A phenylalanine lies on a strand of the target, with a tryptophan in the adjoining loop and charged residues nearby. This site belongs to a Xanthomonas protein containing a CDI immunity protein domain, and the binder is a nanobody. Every structure and binding verdict here comes from computation rather than experiment.

Target sequence: MDYLYGQPYDFSDKRWILKGYFDIIHSQGSLIEAASLLVKKWGFSTDGAYCRFPDENSLFEEDRFIGVEFCLDNFFTEDSVLIVSEREFFEFLAKSLEIYDRLHPSESAKVFPIIDQARIMQEISN

Starting nanobody: QVQLVESGGGLVQAGGSLRLSCAASGFTLSDADTRWYRQAPGKEREWVAAIQGSSGSIYYADSVKGRFTISRDNAKNTVYLQMNSLKPEDTAVYYCNVLHYDRRYGVFLYWGQGTQVTVSA

The predicted pose of the binder on its target:
């Protein structure tokens, strides 16, 4: 099985959490489906790998963050959590899809429109 | 705790039938999209069938149209795959997955652990 980024991750760089998230989604065969939602700012999560957007109307303060939140579960009580700016999120989304395209060139027609939209969103986001 | 559990797999002769179940606990299937996939040894996982959320729209891969039927029983929180006229090339591990909208986590994908179907010639 080919990975987008692959282990070992550089755990001194907190963005390993982003790489881990996209590697998990890819391993499940879900990357194109996830990307089509993520590019519209819909969260996409699975067991052990979460990506969510803020809910400004939530009763809970922890849901009213700024940016895009990624979380990787582990089997010890603490989660690995990272919040990135929307600009960094869309940059990473586009990069992940570009890697995917190189691994799966027969699917380029499905992937390129999402890459284009992710790059547009990157340019207009904070 | 959220779980999807497939069951109903087994060994069957070509031309036979099996009914697979995908039972959910910890959330409600009635508004979720449920899909069946299969993976034969040494092959990529392929999509088989889907039933969309509240619309109930149903879709099949060309390779199974007319032989397989997907259905949902909301009272039992279970999706079924009725497999008729089975062929040896239907031999695979069958997985269900569910897409469910969660206000906090967005679209949430749950996978089952799979159930083996073996069709002998």
């Amino acid at each position: 099985m080919d990975y987008l980024y692959g282990q070992p991750y550089d755990f001194s760089d907190k963005r390993w959490i982003l790489k881990g998230y996209f590697d998990i989604i890819h391993s499940q065969g879900s990357l194109i489906e996830a990307a089509s939602l993520l590019v519209k700012k819909w969260g996409f999560s699975t067991d052990g790998a979460y990506c969510r957007f803020p809910d400004e109307n939530s009763l809970f303060e922890e849901d009213r963050f700024i940016g895009v939140e990624f979380c990787l579960d582990n089997f010890f009580t603490e989660d690995s959590v990272l919040i990135v700016s929307e600009r960094e999120f869309f940059e990473f989304l586009a990069k992940s899809l570009e890697i995917y395209d190189r691994l799966h060139p027969s699917e380029s027609a499905k992937v390129f429109p999402i890459i284009d939209q992710a790059r547009i969103m990157q340019e207009i986001s904070n | 705790q959220v779980q999807l559990v497939e069951s109903g797999g087994g060994l069957v002769q070509a031309g036979g039938s099996l009914r697979l179940s995908c039972a959910a606990s910890g959330f409600t299937l009635s508004d979720a999209d449920t899909r069946w996939y299969r993976q034969a040894p040494g092959k990529e996982r392929e999509w088989v069938a889907a039933i969309q959320g509240s619309s109930g729209s149903i879709y099949y891969a060309d390779s199974v149209k007319g032989r397989f039927t997907i259905s949902r029983d909301n009272a039992k929180n279970t999706v079924y795959l009725q497999m008729n006229s089975l062929k040896p090339e239907d031999t695979a591990v069958y997985y269900c997955n569910v897409l469910h909208y969660d206000r906090r986590y967005g679209v949430f994908l749950y996978w089952g652990q799979g159930t083996q179907v073996t069709v002998s010639a």

Numbering is sequential along each chain, not by an antibody scheme. Each variant is made from and compared with the incumbent, the best design so far.

## Position 35

The binder's Arg35, in CDR1, forms a salt bridge with the target's Glu33. True or false: arginine 35 to lysine weakens predicted binding.

True, it becomes much weaker. Lysine keeps the charge but makes no steady contact, suggesting that the bridge needs arginine's longer reach or forked tip.

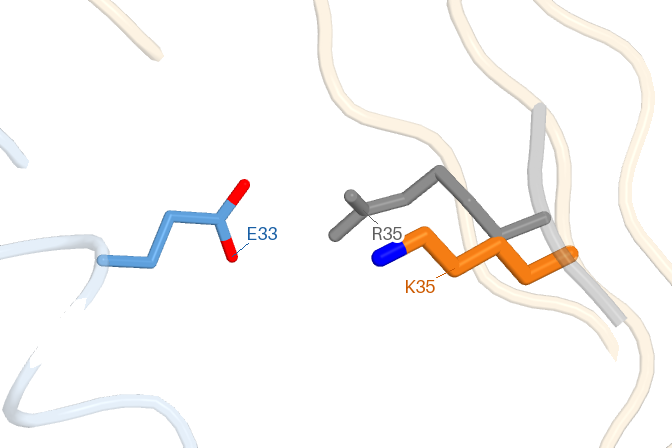
Arginine 35 to lysine beside Glu33, with the old side chain gray, the new one orange and the target blue. In every panel, a dashed line is a polar contact in that particular model; the description keeps to bonds found in a majority of the models.

## Position 105

In CDR3, Tyr105 rests against the target's Tyr50 and Arg52, and its backbone hydrogen-bonds to Ser45. Does tyrosine 105 to serine improve, impair or maintain predicted binding?

It likely impairs it greatly. The binder can no longer be placed reliably, perhaps because serine cannot cover the surface that the ring did.

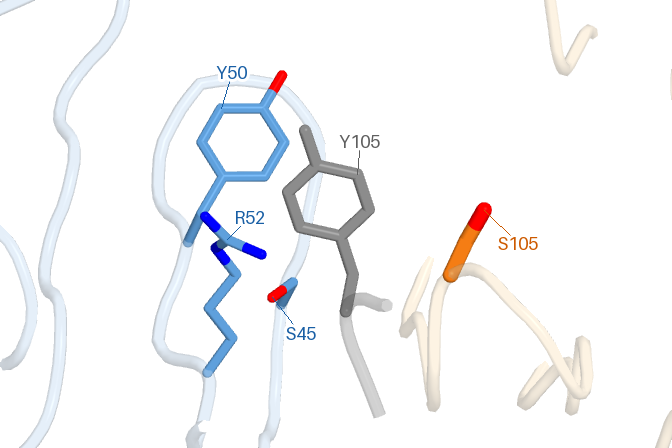
Tyrosine 105 to serine, laid onto the earlier pose, with target Ser45, Tyr50 and Arg52.

## Positions 101, 105 and 107

Besides Tyr105's contacts, Tyr101 touches the target's Trp42, while Val107 meets its Leu37, Trp42 and Phe44 and pairs backbones with Gly43 and Ser45. Do tyrosine 101 to leucine, tyrosine 105 to tryptophan and valine 107 to aspartate together reduce affinity?

Yes, predicted affinity falls sharply, and no dependable pose emerges. Burying aspartate among hydrophobic residues could be costly, but no substitution is isolated.

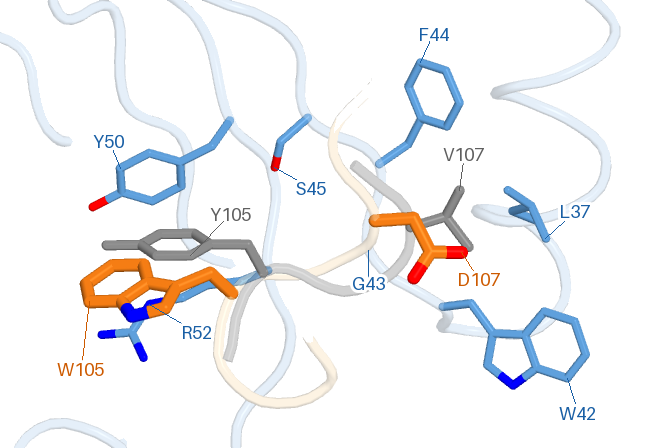
Tyrosine 105 to tryptophan and valine 107 to aspartate, with target Leu37, Trp42, Phe44 and Tyr50.

## Positions 99, 105 and 108

Leu99 contacts the target's Glu33 and Phe44, Tyr105 its Tyr50 and Arg52, and Phe108 its Ser45, Thr46, Asp47 and Tyr50. Would a variant with leucine 99 to phenylalanine, tyrosine 105 to lysine and phenylalanine 108 to histidine lose grip?

Yes, its modelled grip loosens greatly, and its placement becomes uncertain. Lysine near the target's Arg52 might be repelled, though any of the three could be responsible.

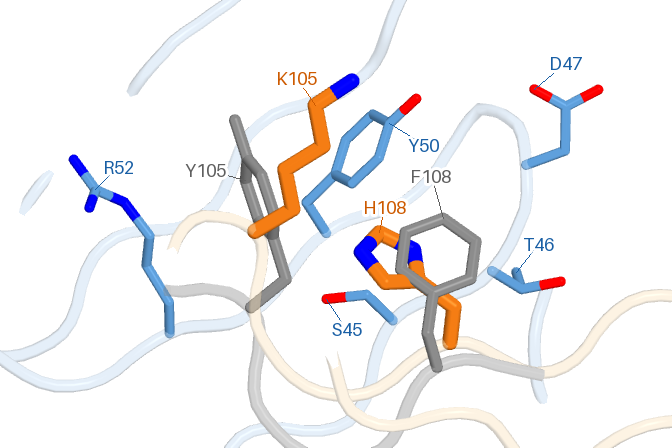
Phenylalanine 108 to histidine and tyrosine 105 to lysine, laid onto the earlier pose, with target Asp47, Tyr50 and Arg52.

## Position 109

Leu109 lies against the target's Phe44, and its backbone hydrogen-bonds to Ser45 and Thr46. True or false: leucine 109 to alanine strengthens binding.

True, predicted binding improves, making this the incumbent. Alanine keeps those contacts, while the framework's Glu44 gains a hydrogen bond to target His104 and its Arg45 reaches target Gln28. A smaller side chain may let the nanobody settle closer.

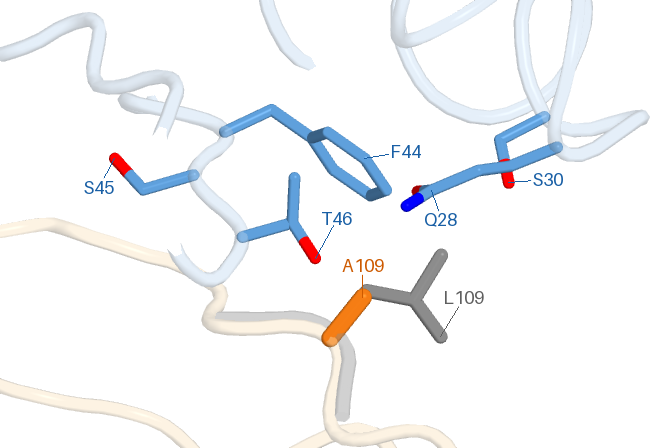
Leucine 109 to alanine, with target Gln28, Phe44, Ser45 and Thr46.

## Positions 32, 52 and 109

Ala32 in CDR1 and Gln52 in CDR2 make no steady contact, whereas Ala109 sits on the target's strand. True or false: combining alanine 32 to glycine, glutamine 52 to glutamate and alanine 109 to glutamate weakens binding.

True, it is predicted to be weaker. Glu109 hydrogen-bonds to target Ser30 but approaches the negative Glu33, a plausible source of repulsion. The binder's Arg104 gains a salt bridge to target Glu62, while its Arg45 leaves Gln28.

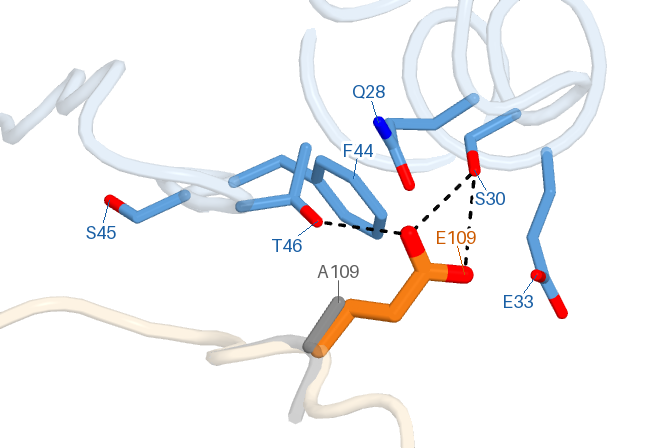
Alanine 109 to glutamate, with target Ser30, Glu33 and Phe44.

## Position 101

In the incumbent, Tyr101 no longer touches the target steadily. Does tyrosine 101 to leucine improve, impair or maintain predicted binding?

It likely impairs it. Leucine makes no steady contact either, so the contacts leave this loss unexplained.

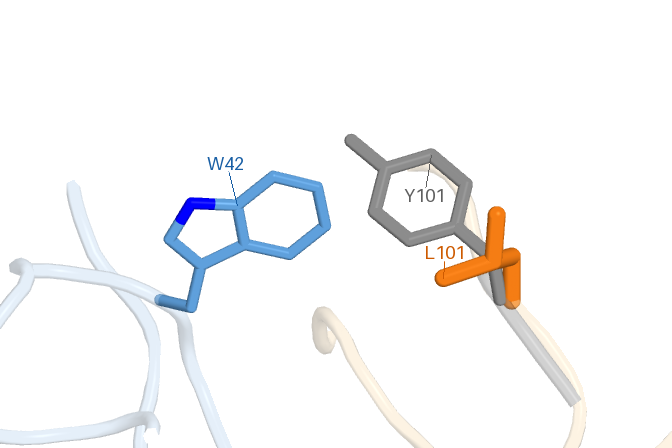
Tyrosine 101 to leucine, with target Trp42.

## Position 107

Val107 nestles against the target's Leu37, Trp42 and Phe44 and pairs with its backbone. Does valine 107 to alanine reduce affinity?

No, predicted affinity holds steady, and the incumbent stays. Alanine loses Leu37 and Trp42 but keeps Phe44 and the bonds to Gly43 and Ser45, so backbone pairing probably matters more than bulk here.

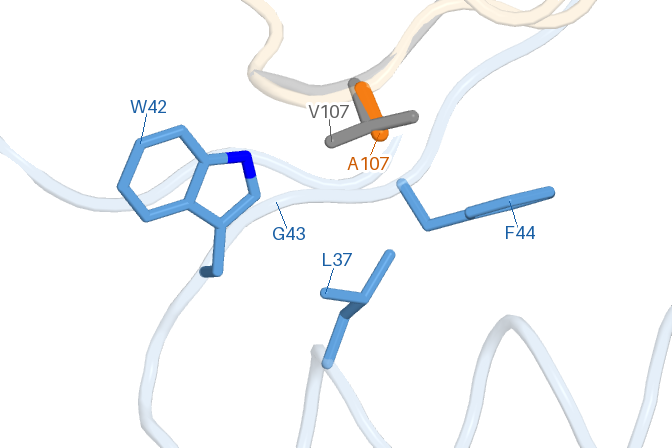
Valine 107 to alanine, with target Leu37, Trp42, Gly43 and Phe44.

## Positions 32, 52 and 100

The binder's Ala32, Gln52 and His100 all lack steady target contacts. Would a variant with alanine 32 to glycine, glutamine 52 to glutamate and histidine 100 to glutamine lose grip?

No, its modelled grip tightens, and it becomes the incumbent. The new residues make no steady contacts either, but the binder's Glu44 now packs against and hydrogen-bonds to target His26, and its Arg104 bridges to target Glu62. The benefit seems indirect and cannot be assigned to one substitution.

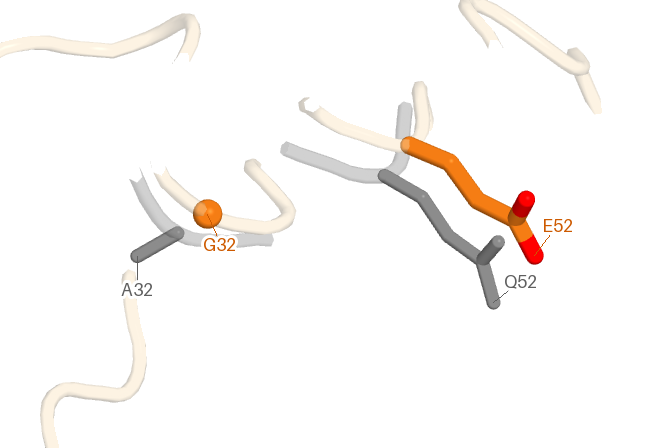
Alanine 32 to glycine and glutamine 52 to glutamate, with no target residue close enough to draw.

## Position 103

Arg103 forms a salt bridge with the target's Asp55. True or false: arginine 103 to leucine strengthens binding.

False; predicted binding is essentially unchanged, and the incumbent stands. Leucine makes no steady contact, so the bridge apparently adds little, perhaps because water competes for it.

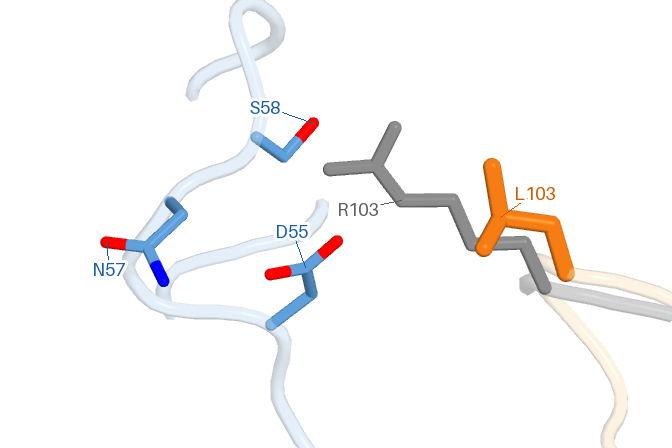
Arginine 103 to leucine, with target Asp55, Asn57 and Ser58.

## Position 109 again

Ala109 touches the target's Phe44 and bonds through its backbone to Ser45 and Thr46. True or false: alanine 109 to proline weakens binding.

True, predicted binding is far weaker. Proline still touches Phe44, but both backbone bonds vanish, as do the framework's contacts with target His26 and His104. Its missing amide hydrogen and rigid ring probably disrupt the pairing.

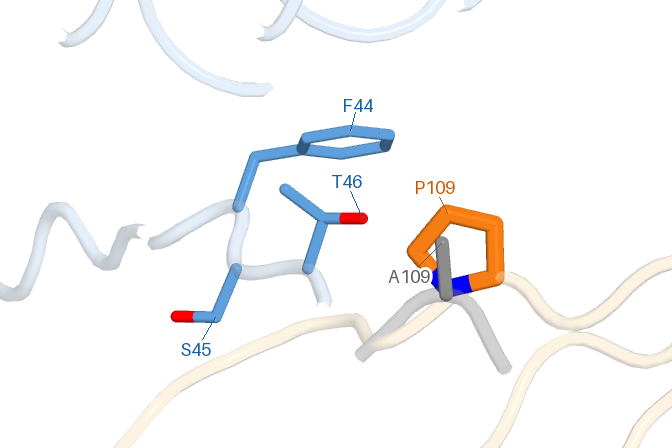
Alanine 109 to proline, with target Phe44, Ser45 and Thr46.

## Position 106

Gly106 only grazes the target's Gly43. Does glycine 106 to serine improve, impair or maintain predicted binding?

It likely maintains it, so the incumbent remains. Serine contacts target Trp42 and Gly43 and hydrogen-bonds to the latter's backbone. The binder's Tyr105 gains packing against target Ser45 and Phe76 but loses its backbone bond to Ser45, so the changes may cancel.

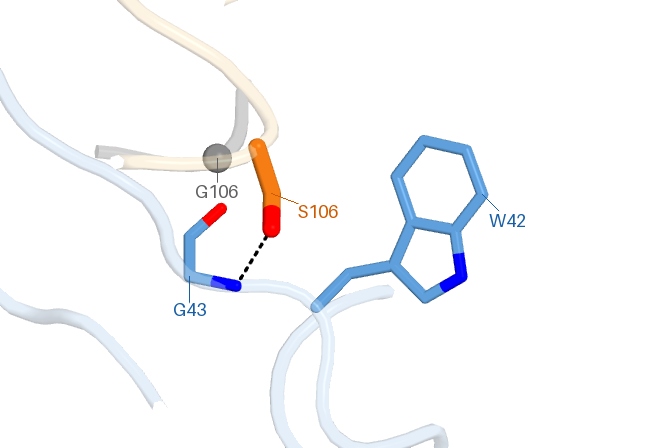
Glycine 106 to serine, with target Trp42 and Gly43.

## Position 108

Phe108 covers the target's Ser45, Thr46 and Tyr50. Does phenylalanine 108 to asparagine reduce affinity?

Yes, predicted affinity decreases. Asparagine merely brushes Ser45, and the binder also loses its contact with target His26 and its packing against Arg52. This patch seems to suit a broad nonpolar side chain.

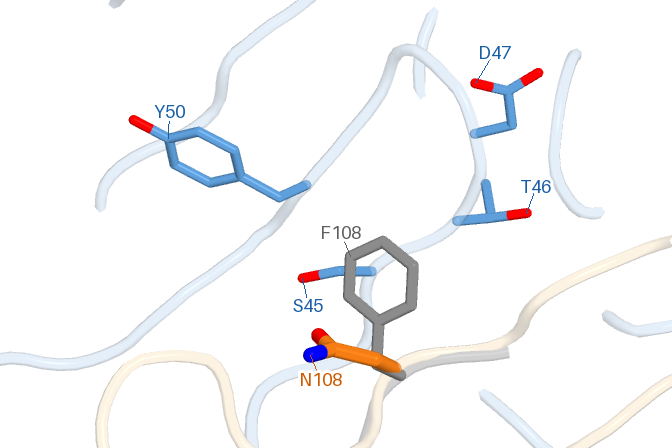
Phenylalanine 108 to asparagine, with target Ser45, Thr46 and Tyr50.

## Positions 103, 107 and 108

Arg103 bridges to the target's Asp55, Val107 pairs with its Gly43 and Ser45, and Phe108 reaches its Tyr50. Would a variant with arginine 103 to tyrosine, valine 107 to proline and phenylalanine 108 to leucine lose grip?

Yes, its modelled grip loosens. Tyrosine gives up the salt bridge, proline loses the Gly43 bond and Phe44 contact, and leucine misses Tyr50. Since the bridge was dispensable earlier, the latter two are likelier causes, though neither is isolated.

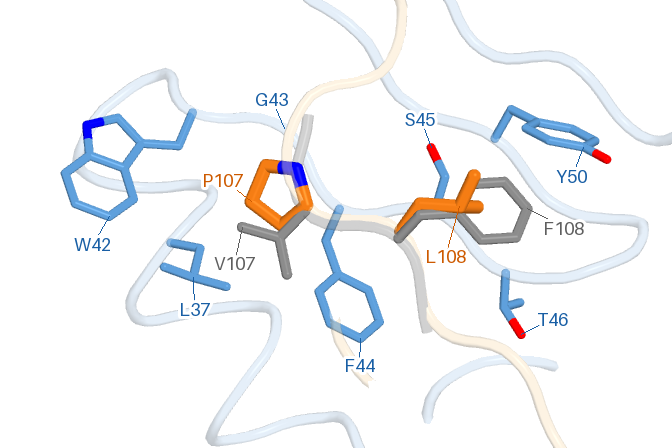
Valine 107 to proline and phenylalanine 108 to leucine, with target Gly43, Phe44, Ser45 and Tyr50.

## Glutamate at 109

Ala109 sits against the target's Phe44, Ser45 and Thr46. True or false: alanine 109 to glutamate, alone, strengthens binding.

False; predicted binding gets much weaker. Glutamate keeps those contacts and bonds to target Ser30, but again nears Glu33, while the framework loses target His26 and Gln28. Both charge and size may hurt.

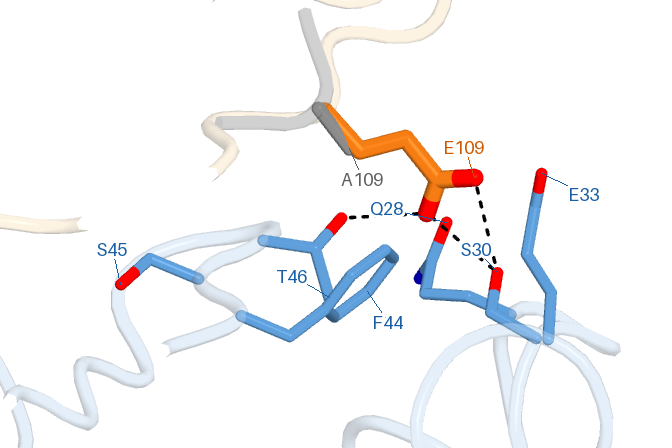
Alanine 109 to glutamate, with target Gln28, Ser30, Glu33 and Phe44.

## Leucine at 109

Ala109 meets the same three strand residues. True or false: alanine 109 to leucine, restoring the starting residue, weakens binding.

True, predicted binding is far weaker. Leucine preserves the local contacts, but the binder's Glu44 loses target His26. Bulk alone, without charge, appears enough to disturb the framework's fit.

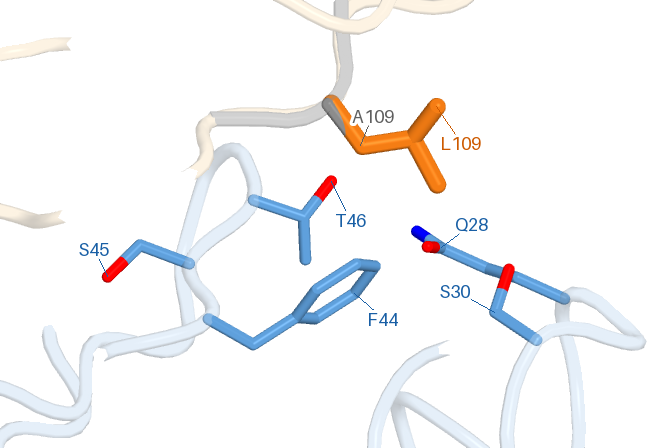
Alanine 109 to leucine, with target Gln28, Ser30 and Phe44.

## Positions 100, 108 and 109

Gln100 has no steady contact, while Phe108 and Ala109 line the target's strand, with Phe108 also touching its Tyr50. Do glutamine 100 to asparagine, phenylalanine 108 to histidine and alanine 109 to serine together improve, impair or maintain predicted binding?

They likely impair it greatly. Serine keeps alanine's contacts, but histidine misses Tyr50, and the binder's packing against target His26 and Arg52 disappears. This resembles the asparagine variant at 108, although the blame cannot be apportioned.

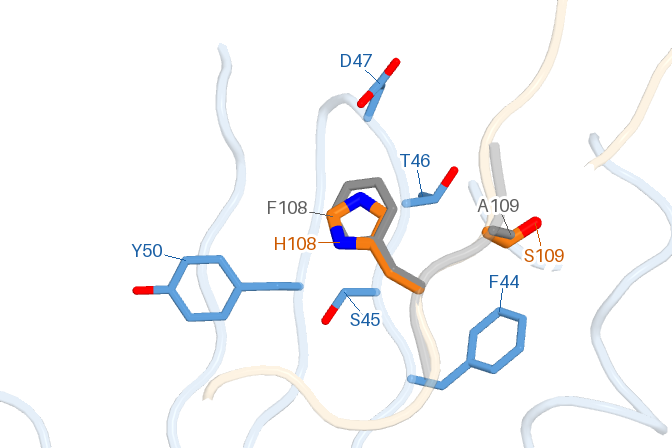
Alanine 109 to serine and phenylalanine 108 to histidine, with target Phe44, Ser45, Thr46 and Tyr50.

## What the target favors

The best design is the ninth variant, carrying leucine 109 to alanine, alanine 32 to glycine, glutamine 52 to glutamate and histidine 100 to glutamine. Its interface is modelled confidently, and it is predicted to bind far better than the start.

Final nanobody: QVQLVESGGGLVQAGGSLRLSCAASGFTLSDGDTRWYRQAPGKEREWVAAIEGSSGSIYYADSVKGRFTISRDNAKNTVYLQMNSLKPEDTAVYYCNVLQYDRRYGVFAYWGQGTQVTVSA

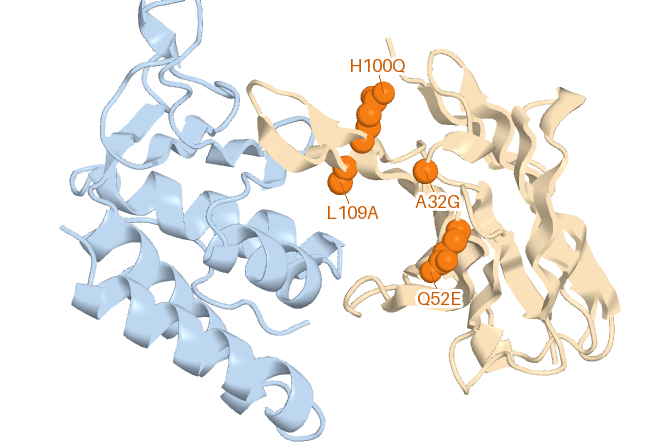
The final complex, with the target pale blue, the binder pale orange and side chains that differ from the start as orange spheres.

The predictions favor a CDR3 whose backbone, at positions 107 and 109, bonds to the target's Gly43, Ser45 and Thr46. Alanine suits binder position 109, apparently letting the framework reach target His26, Gln28 and His104. They also favor tyrosine at 105 and phenylalanine at 108 against the target's Tyr50, arginine at 35 opposite its Glu33, and retaining the binder's Tyr101. Binder positions 103, 106 and 107 tolerate leucine, serine and alanine, respectively. The predictions argue against bulk, negative charge or proline at 109, lysine at 35, and small polar replacements for the rings at 105 and 108.